User: The target is a glyoxalase from an unclassified Paracoccaceae bacterium: MRLDHIQLAIPQDSEDTCREFWVHCLQFKEIEKPENLKLRGGAWFHKEAVEIHLGVETPFFAAKKAHPGIAVKDIHALAGHLEQQGFSVIWDTALPDRDRFFTTDPVGNRIEFLGDT

The starting design is a 92-residue minibinder: GKSILEEIVEALEEAVAKGGSFNQLVQILIQKFQEQRSEDEKEQERRSDFFSRVINALAKLRRRNGDDGLAALRLFRRLAAEYLAEADEDDQ

Predicted complex (target, then binder):
Amino acid sequence: MRLDHIQLAIPQDSEDTCREFWVHCLQFKEIEKPENLKLRGGAWFHKEAVEIHLGVETPFFAAKKAHPGIAVKDIHALAGHLEQQGFSVIWDTALPDRDRFFTTDPVGNRIEFLGDT
Amino acid sequence: GKSILEEIVEALEEAVAKGGSFNQLVQILIQKFQEQRSEDEKEQERRSDFFSRVINALAKLRRRNGDDGLAALRLFRRLAAEYLAEADEDDQ
Repeated sequence: MRLDHIQLAIPQDSEDTCREFWVHCLQFKEIEKPENLKLRGGAWFHKEAVEIHLGVETPFFAAKKAHPGIAVKDIHALAGHLEQQGFSVIWDTALPDRDRFFTTDPVGNRIEFLGDT
Repeated sequence: GKSILEEIVEALEEAVAKGGSFNQLVQILIQKFQEQRSEDEKEQERRSDFFSRVINALAKLRRRNGDDGLAALRLFRRLAAEYLAEADEDDQ
């Protein structure tokens, strides 16, 4: 088995706002949704082995606890870049042998980034 | 005490005075909105709809006018006033 994608909920009409984070800040590439799914709104993004699907949910509530964890090669460079772009970076030391930080996407979804082992 | 909207306005005012970016203002909105949740499902849905309208309106403003923190604050104040007026009418 391998992970195929993670879906996150977003508010109606927030796709461009989310592109500022996933495409412009994180350098994901947007991929085309199947034609029969385009009318639902949302957007799909891909970078390396990571695929993120944004799905519109009304009413929108960001999950309190559920979130993706994404391993990255240069976690300190990413954290600095996110801070420069005005996104939160909250470092965590709960993992004894691995750096990680949490951020929030532009609509309130929690995202975890972890350094490579 | 102080309402969640008053807390948000004060935090946004401070960030604008310090030259905060649009992303920083949005992050403040997210944090403040998530800190005070209502147990009333109808009120929580109204807050979610309000939050979504604010985020979408700010994104449109940024695309048209660029990073203008004072314009963002004025826009939030207007949307907050409309939200409060709608809530009072629903209580009638």

How does it sit?

Expert: Every structure and outcome here is computed, with nothing measured in a lab. The binder's helix 2 lies against the target's Gln85 to Ser88 and Thr104 to Gly108. Helix 3 meets the target's loop at Pro59 to Phe61 and the stretch from Pro11 to Asp16.

User: Binder Phe51, in helix 3, packs against the target's Phe60 and Val107. Is binding lower or higher after F51R?

Expert: Much lower, by prediction. No reliable pose emerges, probably because a charged side chain suits this hydrophobic patch poorly.

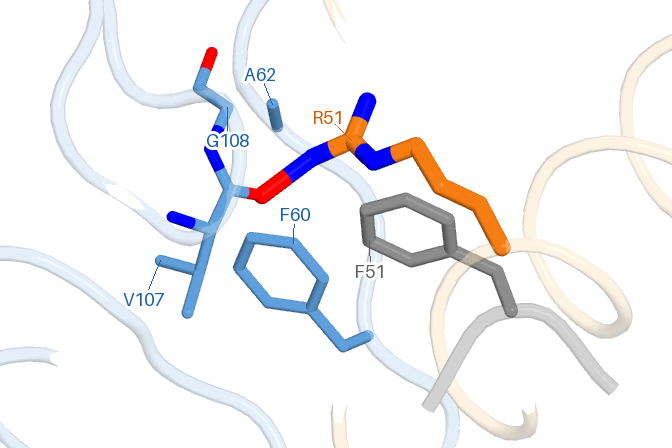
F51R near the target's Phe60 and Val107, with the old side chain gray, the new one orange and target residues blue. Each close-up shows one of several predicted models, with close polar atoms joined by dashes; the description keeps to bonds found in a majority of the models.

User: Binder Gln44, also in helix 3, rests on the target's Phe61. Does Q44L make a better, worse or equivalent binder?

Expert: Equivalent in the model, so the incumbent, the best design so far, stays. Leucine keeps the Phe61 contact, suggesting the amide is dispensable in this pose.

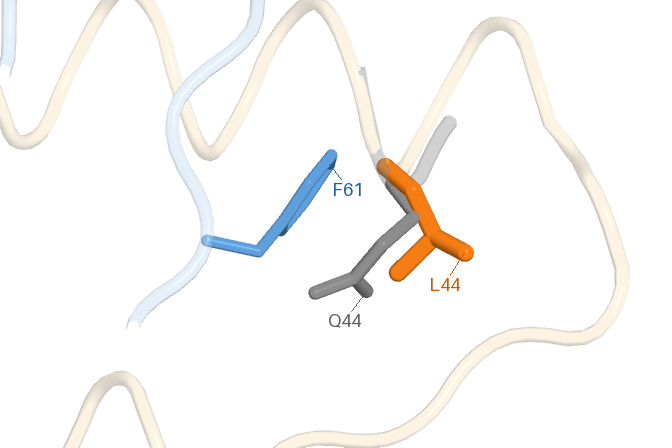
Q44L beside the target's Phe61.

User: Back at binder Phe51, against the target's Phe60 and Val107, does F51I strengthen the hold?

Expert: No, predicted binding gets far weaker, with no dependable placement. Being hydrophobic seems insufficient; the ring's reach or flat shape may matter.

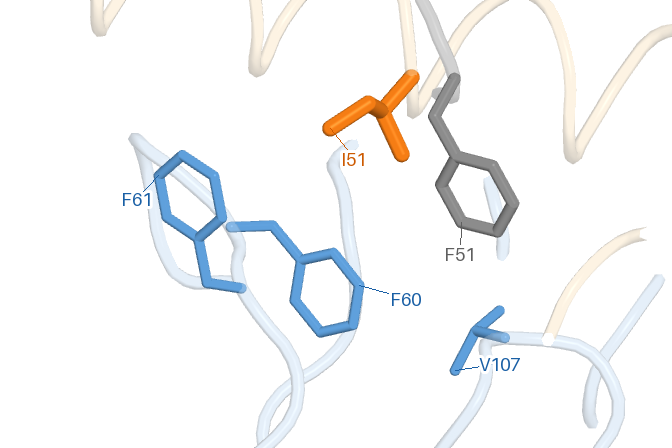
F51I with the target's Phe60, Phe61 and Val107.

User: In helix 3, binder Ser52 touches the target's Pro11, and binder Ala59 grazes its Thr17. Is binding diminished in S52M+A59D?

Expert: Yes, it is predicted to be diminished. Met52 reaches the target's Pro11 and Phe60, while binder Phe51 loses Val107. Asp59 hydrogen-bonds to the target's Thr17 but lies near its negatively charged Glu20. Crowding or repulsion could be responsible.

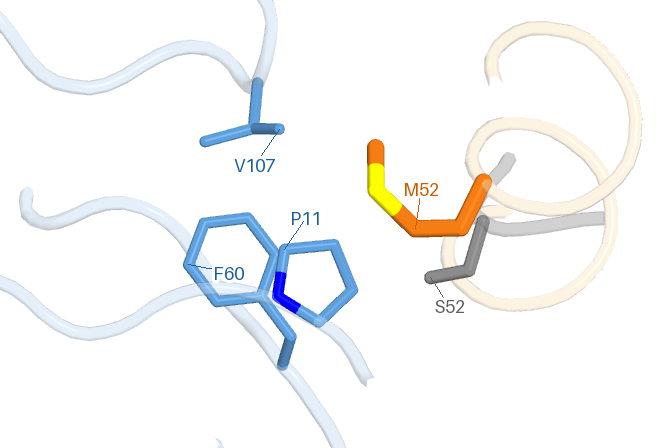
S52M among the target's Pro11, Phe60 and Val107.

User: Binder Ile30, in helix 2, nestles against the target's Thr104 and Pro106 to Gly108. Does I30F leave the target bound more firmly?

Expert: No, far less firmly in the prediction, which finds no convincing pose. The ring is probably too large for this spot.

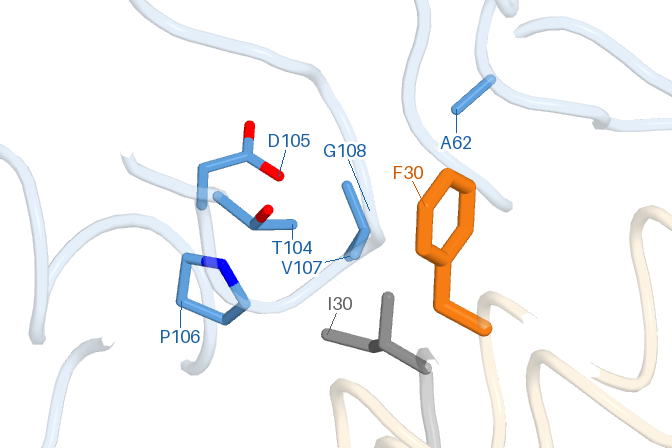
I30F beside the target's Thr104 to Gly108.

User: In the binder's loops, Ser21 brushes the target's Gln85 and Gly86, and Arg37 lies against its Lys64. Is binding lower or higher after S21L+R37P?

Expert: Higher, as modelled, making this the incumbent. Leu21 packs against the target's Gln85, and Pro37 has no consistent partner. Added packing or relief from two neighboring positive charges may help, but the mutations' effects cannot be separated.

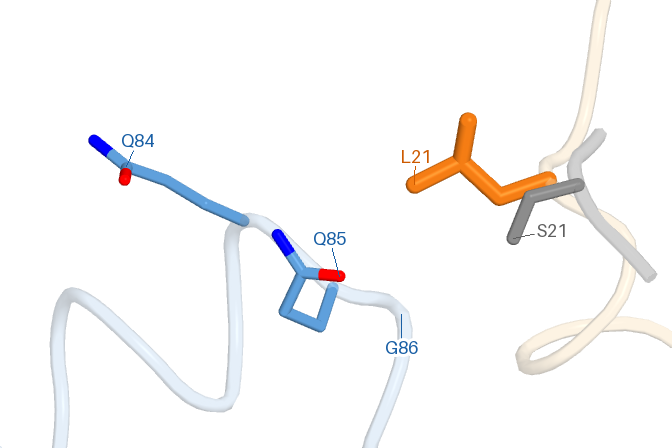
S21L near the target's Gln84, Gln85 and Gly86.

User: Binder Ser48, in helix 3, hydrogen-bonds to the target's Phe60 backbone and touches Phe61, close to binder Phe51 on Val107. Is S48H+F51I better, worse or equivalent?

Expert: A far worse binder, computationally, with no trustworthy pose. F51I was already very damaging alone, so this says little about histidine.

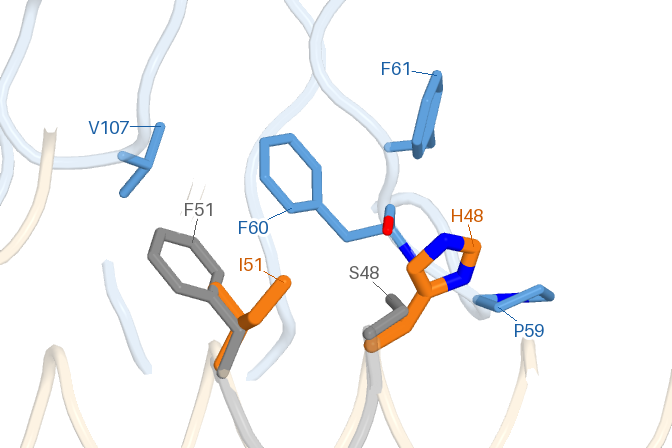
S48H+F51I with the target's Pro59 to Phe61 and Val107.

User: Binder Leu21 leans on the target's Gln85, while binder Ala59 skims its Thr17. Does L21Y+A59I strengthen the hold?

Expert: No, binding is expected to get much weaker, and the placement becomes uncertain. Both side chains grow, so either might crowd the interface.

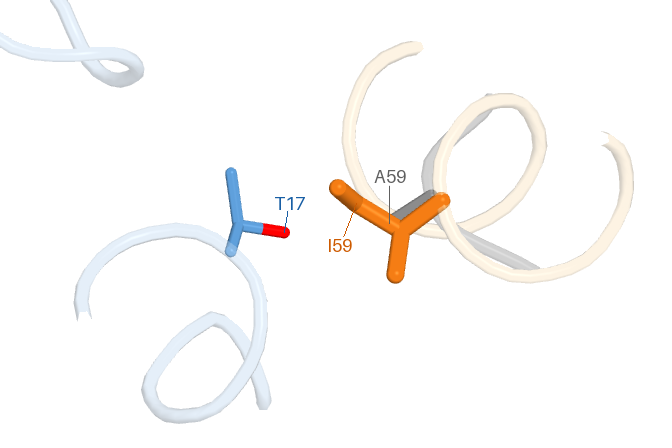
A59I near the target's Thr17, with the variant laid onto the earlier design's pose.

User: Binder Ile55, in helix 3, contacts the target's Thr17. Is binding diminished in I55L?

Expert: Yes, sharply, according to the model, which settles on no pose. The residues are the same size, so the position of the branch probably matters.

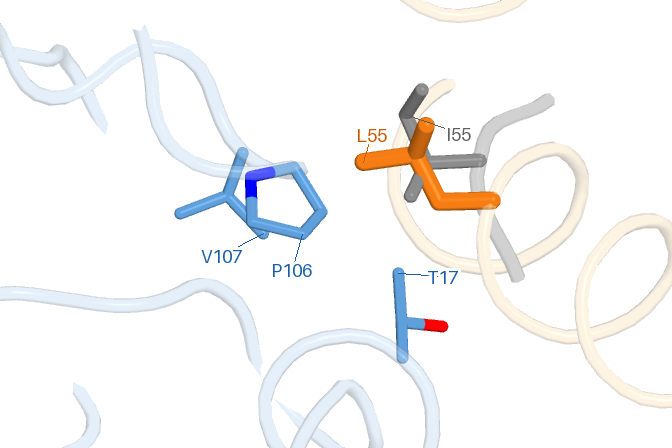
I55L with the target's Thr17, Pro106 and Val107.

User: Binder Ser52 still sits on the target's Pro11. Does S52V leave the target bound more firmly?

Expert: Yes, more firmly by prediction, and it becomes the incumbent. Valine keeps that contact, though binder Asn23 stops packing on the target's Gln85. A compact nonpolar group plausibly suits the proline ring, whereas the earlier methionine may have been too long.

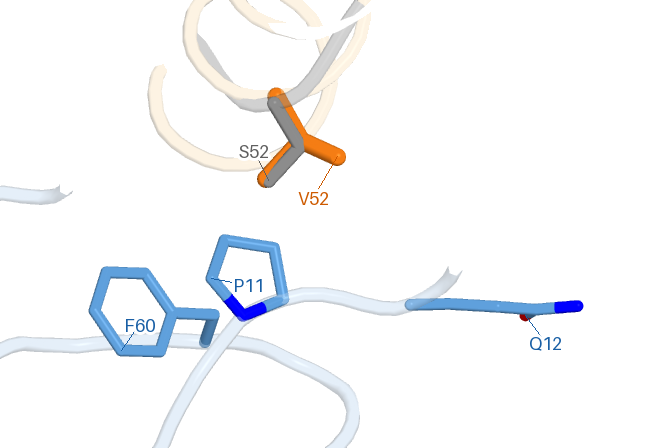
S52V beside the target's Pro11, Gln12 and Phe60.

User: Binder Phe51 now packs only on the target's Val107. Is binding lower or higher after F51R here?

Expert: Predicted binding is far lower. Arginine only skims the target's Phe60 and Phe61, while binder Val26 loses the target's Pro106 and binder Asn56 its packing on Asp13. The ring may help seat both helices.

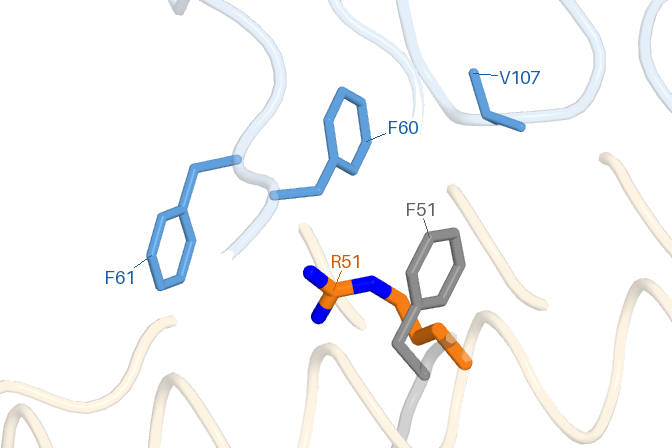
F51R with the target's Phe60, Phe61 and Val107.

User: Binder Ile55 now only grazes the target's Thr17, Pro106 and Val107. Is I55L better, worse or equivalent here?

Expert: Far worse in the model, again without a credible pose. Such light contacts do not explain the loss; isoleucine might also support the binder's own packing.

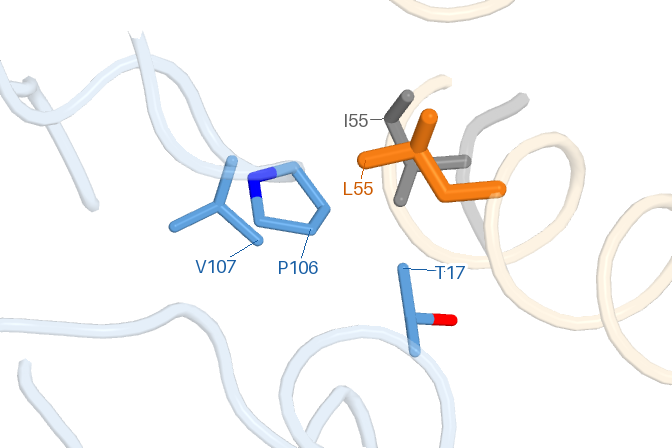
I55L near the target's Thr17, Pro106 and Val107.

User: In helix 2, binder Ile30 covers the target's Thr104 and Pro106 to Gly108, and binder Gln34 hydrogen-bonds to its Gly108 backbone. Does I30A+Q34N strengthen the hold?

Expert: Yes, it strengthens predicted binding and gives a new incumbent, in a shifted pose. Ala30 touches the target's Val107, while Asn34 bonds to that residue's backbone and packs on Ala62. Binder Gln27 gains hydrogen bonds to the target's Thr103 and Ser88 backbone, though binder Ser48 lets go of Phe60 and Phe61. Shorter side chains may let helix 2 settle closer, consistent with the phenylalanine result, but neither mutation is isolated.

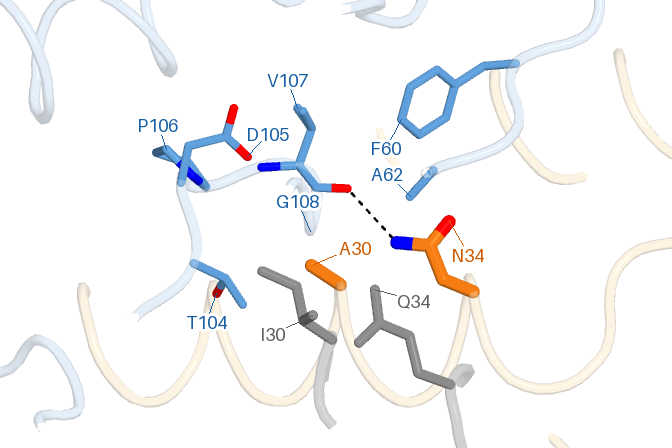
I30A+Q34N with the target's Ala62 and Thr104 to Gly108.

User: Binder Ser48 now just brushes the target's Pro11 and Phe60, and binder Phe51 rests on its Val107. Is binding diminished in S48Q+F51R?

Expert: Yes, the model has it greatly diminished. Gln48 bonds to the target's Phe60 backbone, and Arg51 packs on Phe60 and bonds to the Val107 backbone. However, binder Gln44 loses its bond to Phe60 and binder Gln27 its bond to Thr103. Given the earlier F51R designs, losing the ring is the likelier cause.

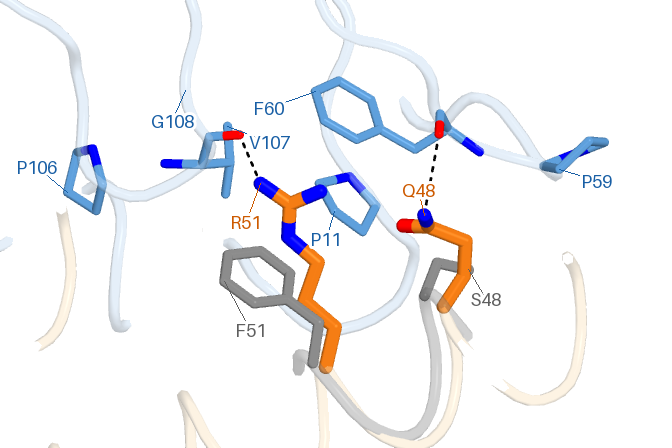
S48Q+F51R near the target's Pro11, Phe60 and Val107.

User: Binder Gln44 now touches the target's Pro59 and Phe61 and hydrogen-bonds to its Phe60 backbone. Does Q44Y leave the target bound more firmly?

Expert: No, it is computed to bind far less firmly. Tyrosine keeps only Phe61, and binder Glu41, Glu45 and Val52 lose the target's Pro59, Thr58 and Ser14, respectively. The ring may displace helix 3. The smaller leucine was tolerated, but before the glutamine had this hydrogen bond.

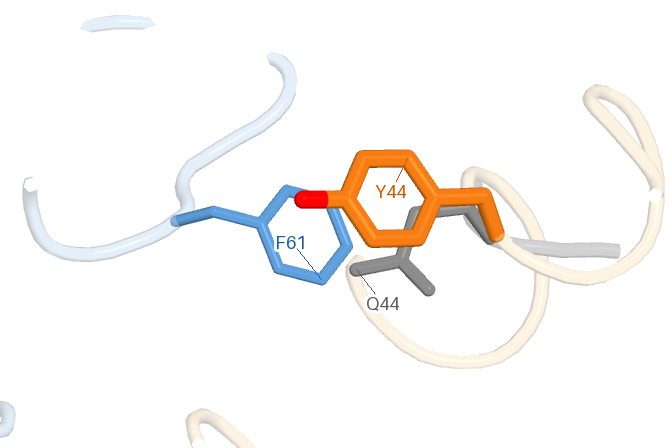
Q44Y beside the target's Phe61, with the old binder laid onto the new pose.

User: Binder Phe22, in helix 2, has no lasting contact with the target. Is binding lower or higher after F22I?

Expert: Higher in the prediction, so it becomes the incumbent. Isoleucine has no steady target contact either, but binder Arg62 gains a hydrogen bond to the target's Gln85, and binder Arg63 a salt bridge with its Glu20. The effect is presumably indirect, perhaps through repacking of the helices.

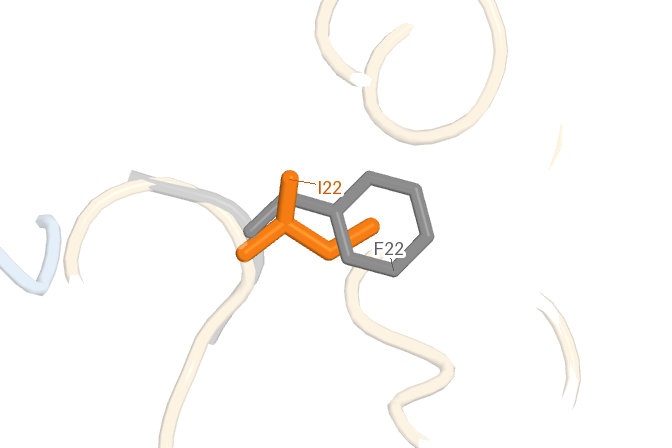
F22I, with no target residue close enough to be drawn.

User: Which design comes out best overall?

Expert: The one carrying S21L+F22I+I30A+Q34N+R37P+S52V, which has a confidently modelled interface and is predicted to bind far better than the start: GKSILEEIVEALEEAVAKGGLINQLVQILAQKFNEQPSEDEKEQERRSDFFVRVINALAKLRRRNGDDGLAALRLFRRLAAEYLAEADEDDQ

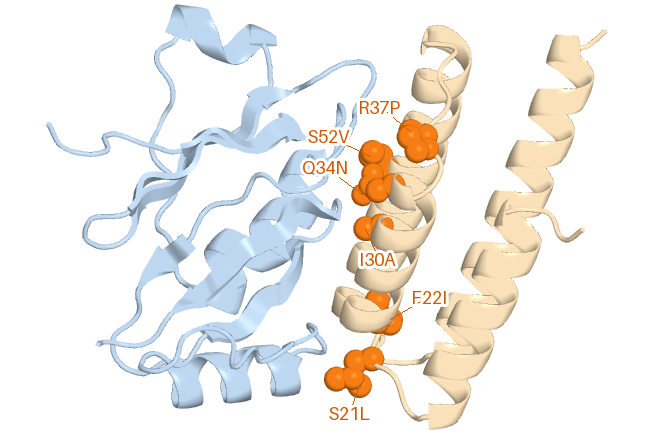
The final complex, target pale blue and binder pale orange, with side chains that differ from the start as orange spheres.

User: What does this target want from a binder?

Expert: On helix 3, the predictions favor Phe51 against the target's Val107, Ile55 by its Thr17, compact Val52 on its Pro11, and Gln44 along its Pro59 to Phe61 loop. On helix 2, they favor small Ala30 paired with Asn34 at the target's Val107, while Asn23 and Gln27 supply hydrogen bonds around its Gln85 to Ser88, Thr103 and Thr104. Leu21 with Pro37, and Ile22, also fare well, and binder Arg63 complements the target's Glu20.

They disfavor arginine or isoleucine at binder position 51, leucine at 55, and the aromatic rings tried at 30 and 44. Less certainly, avoid placing like charges near the target's Glu20 or Lys64.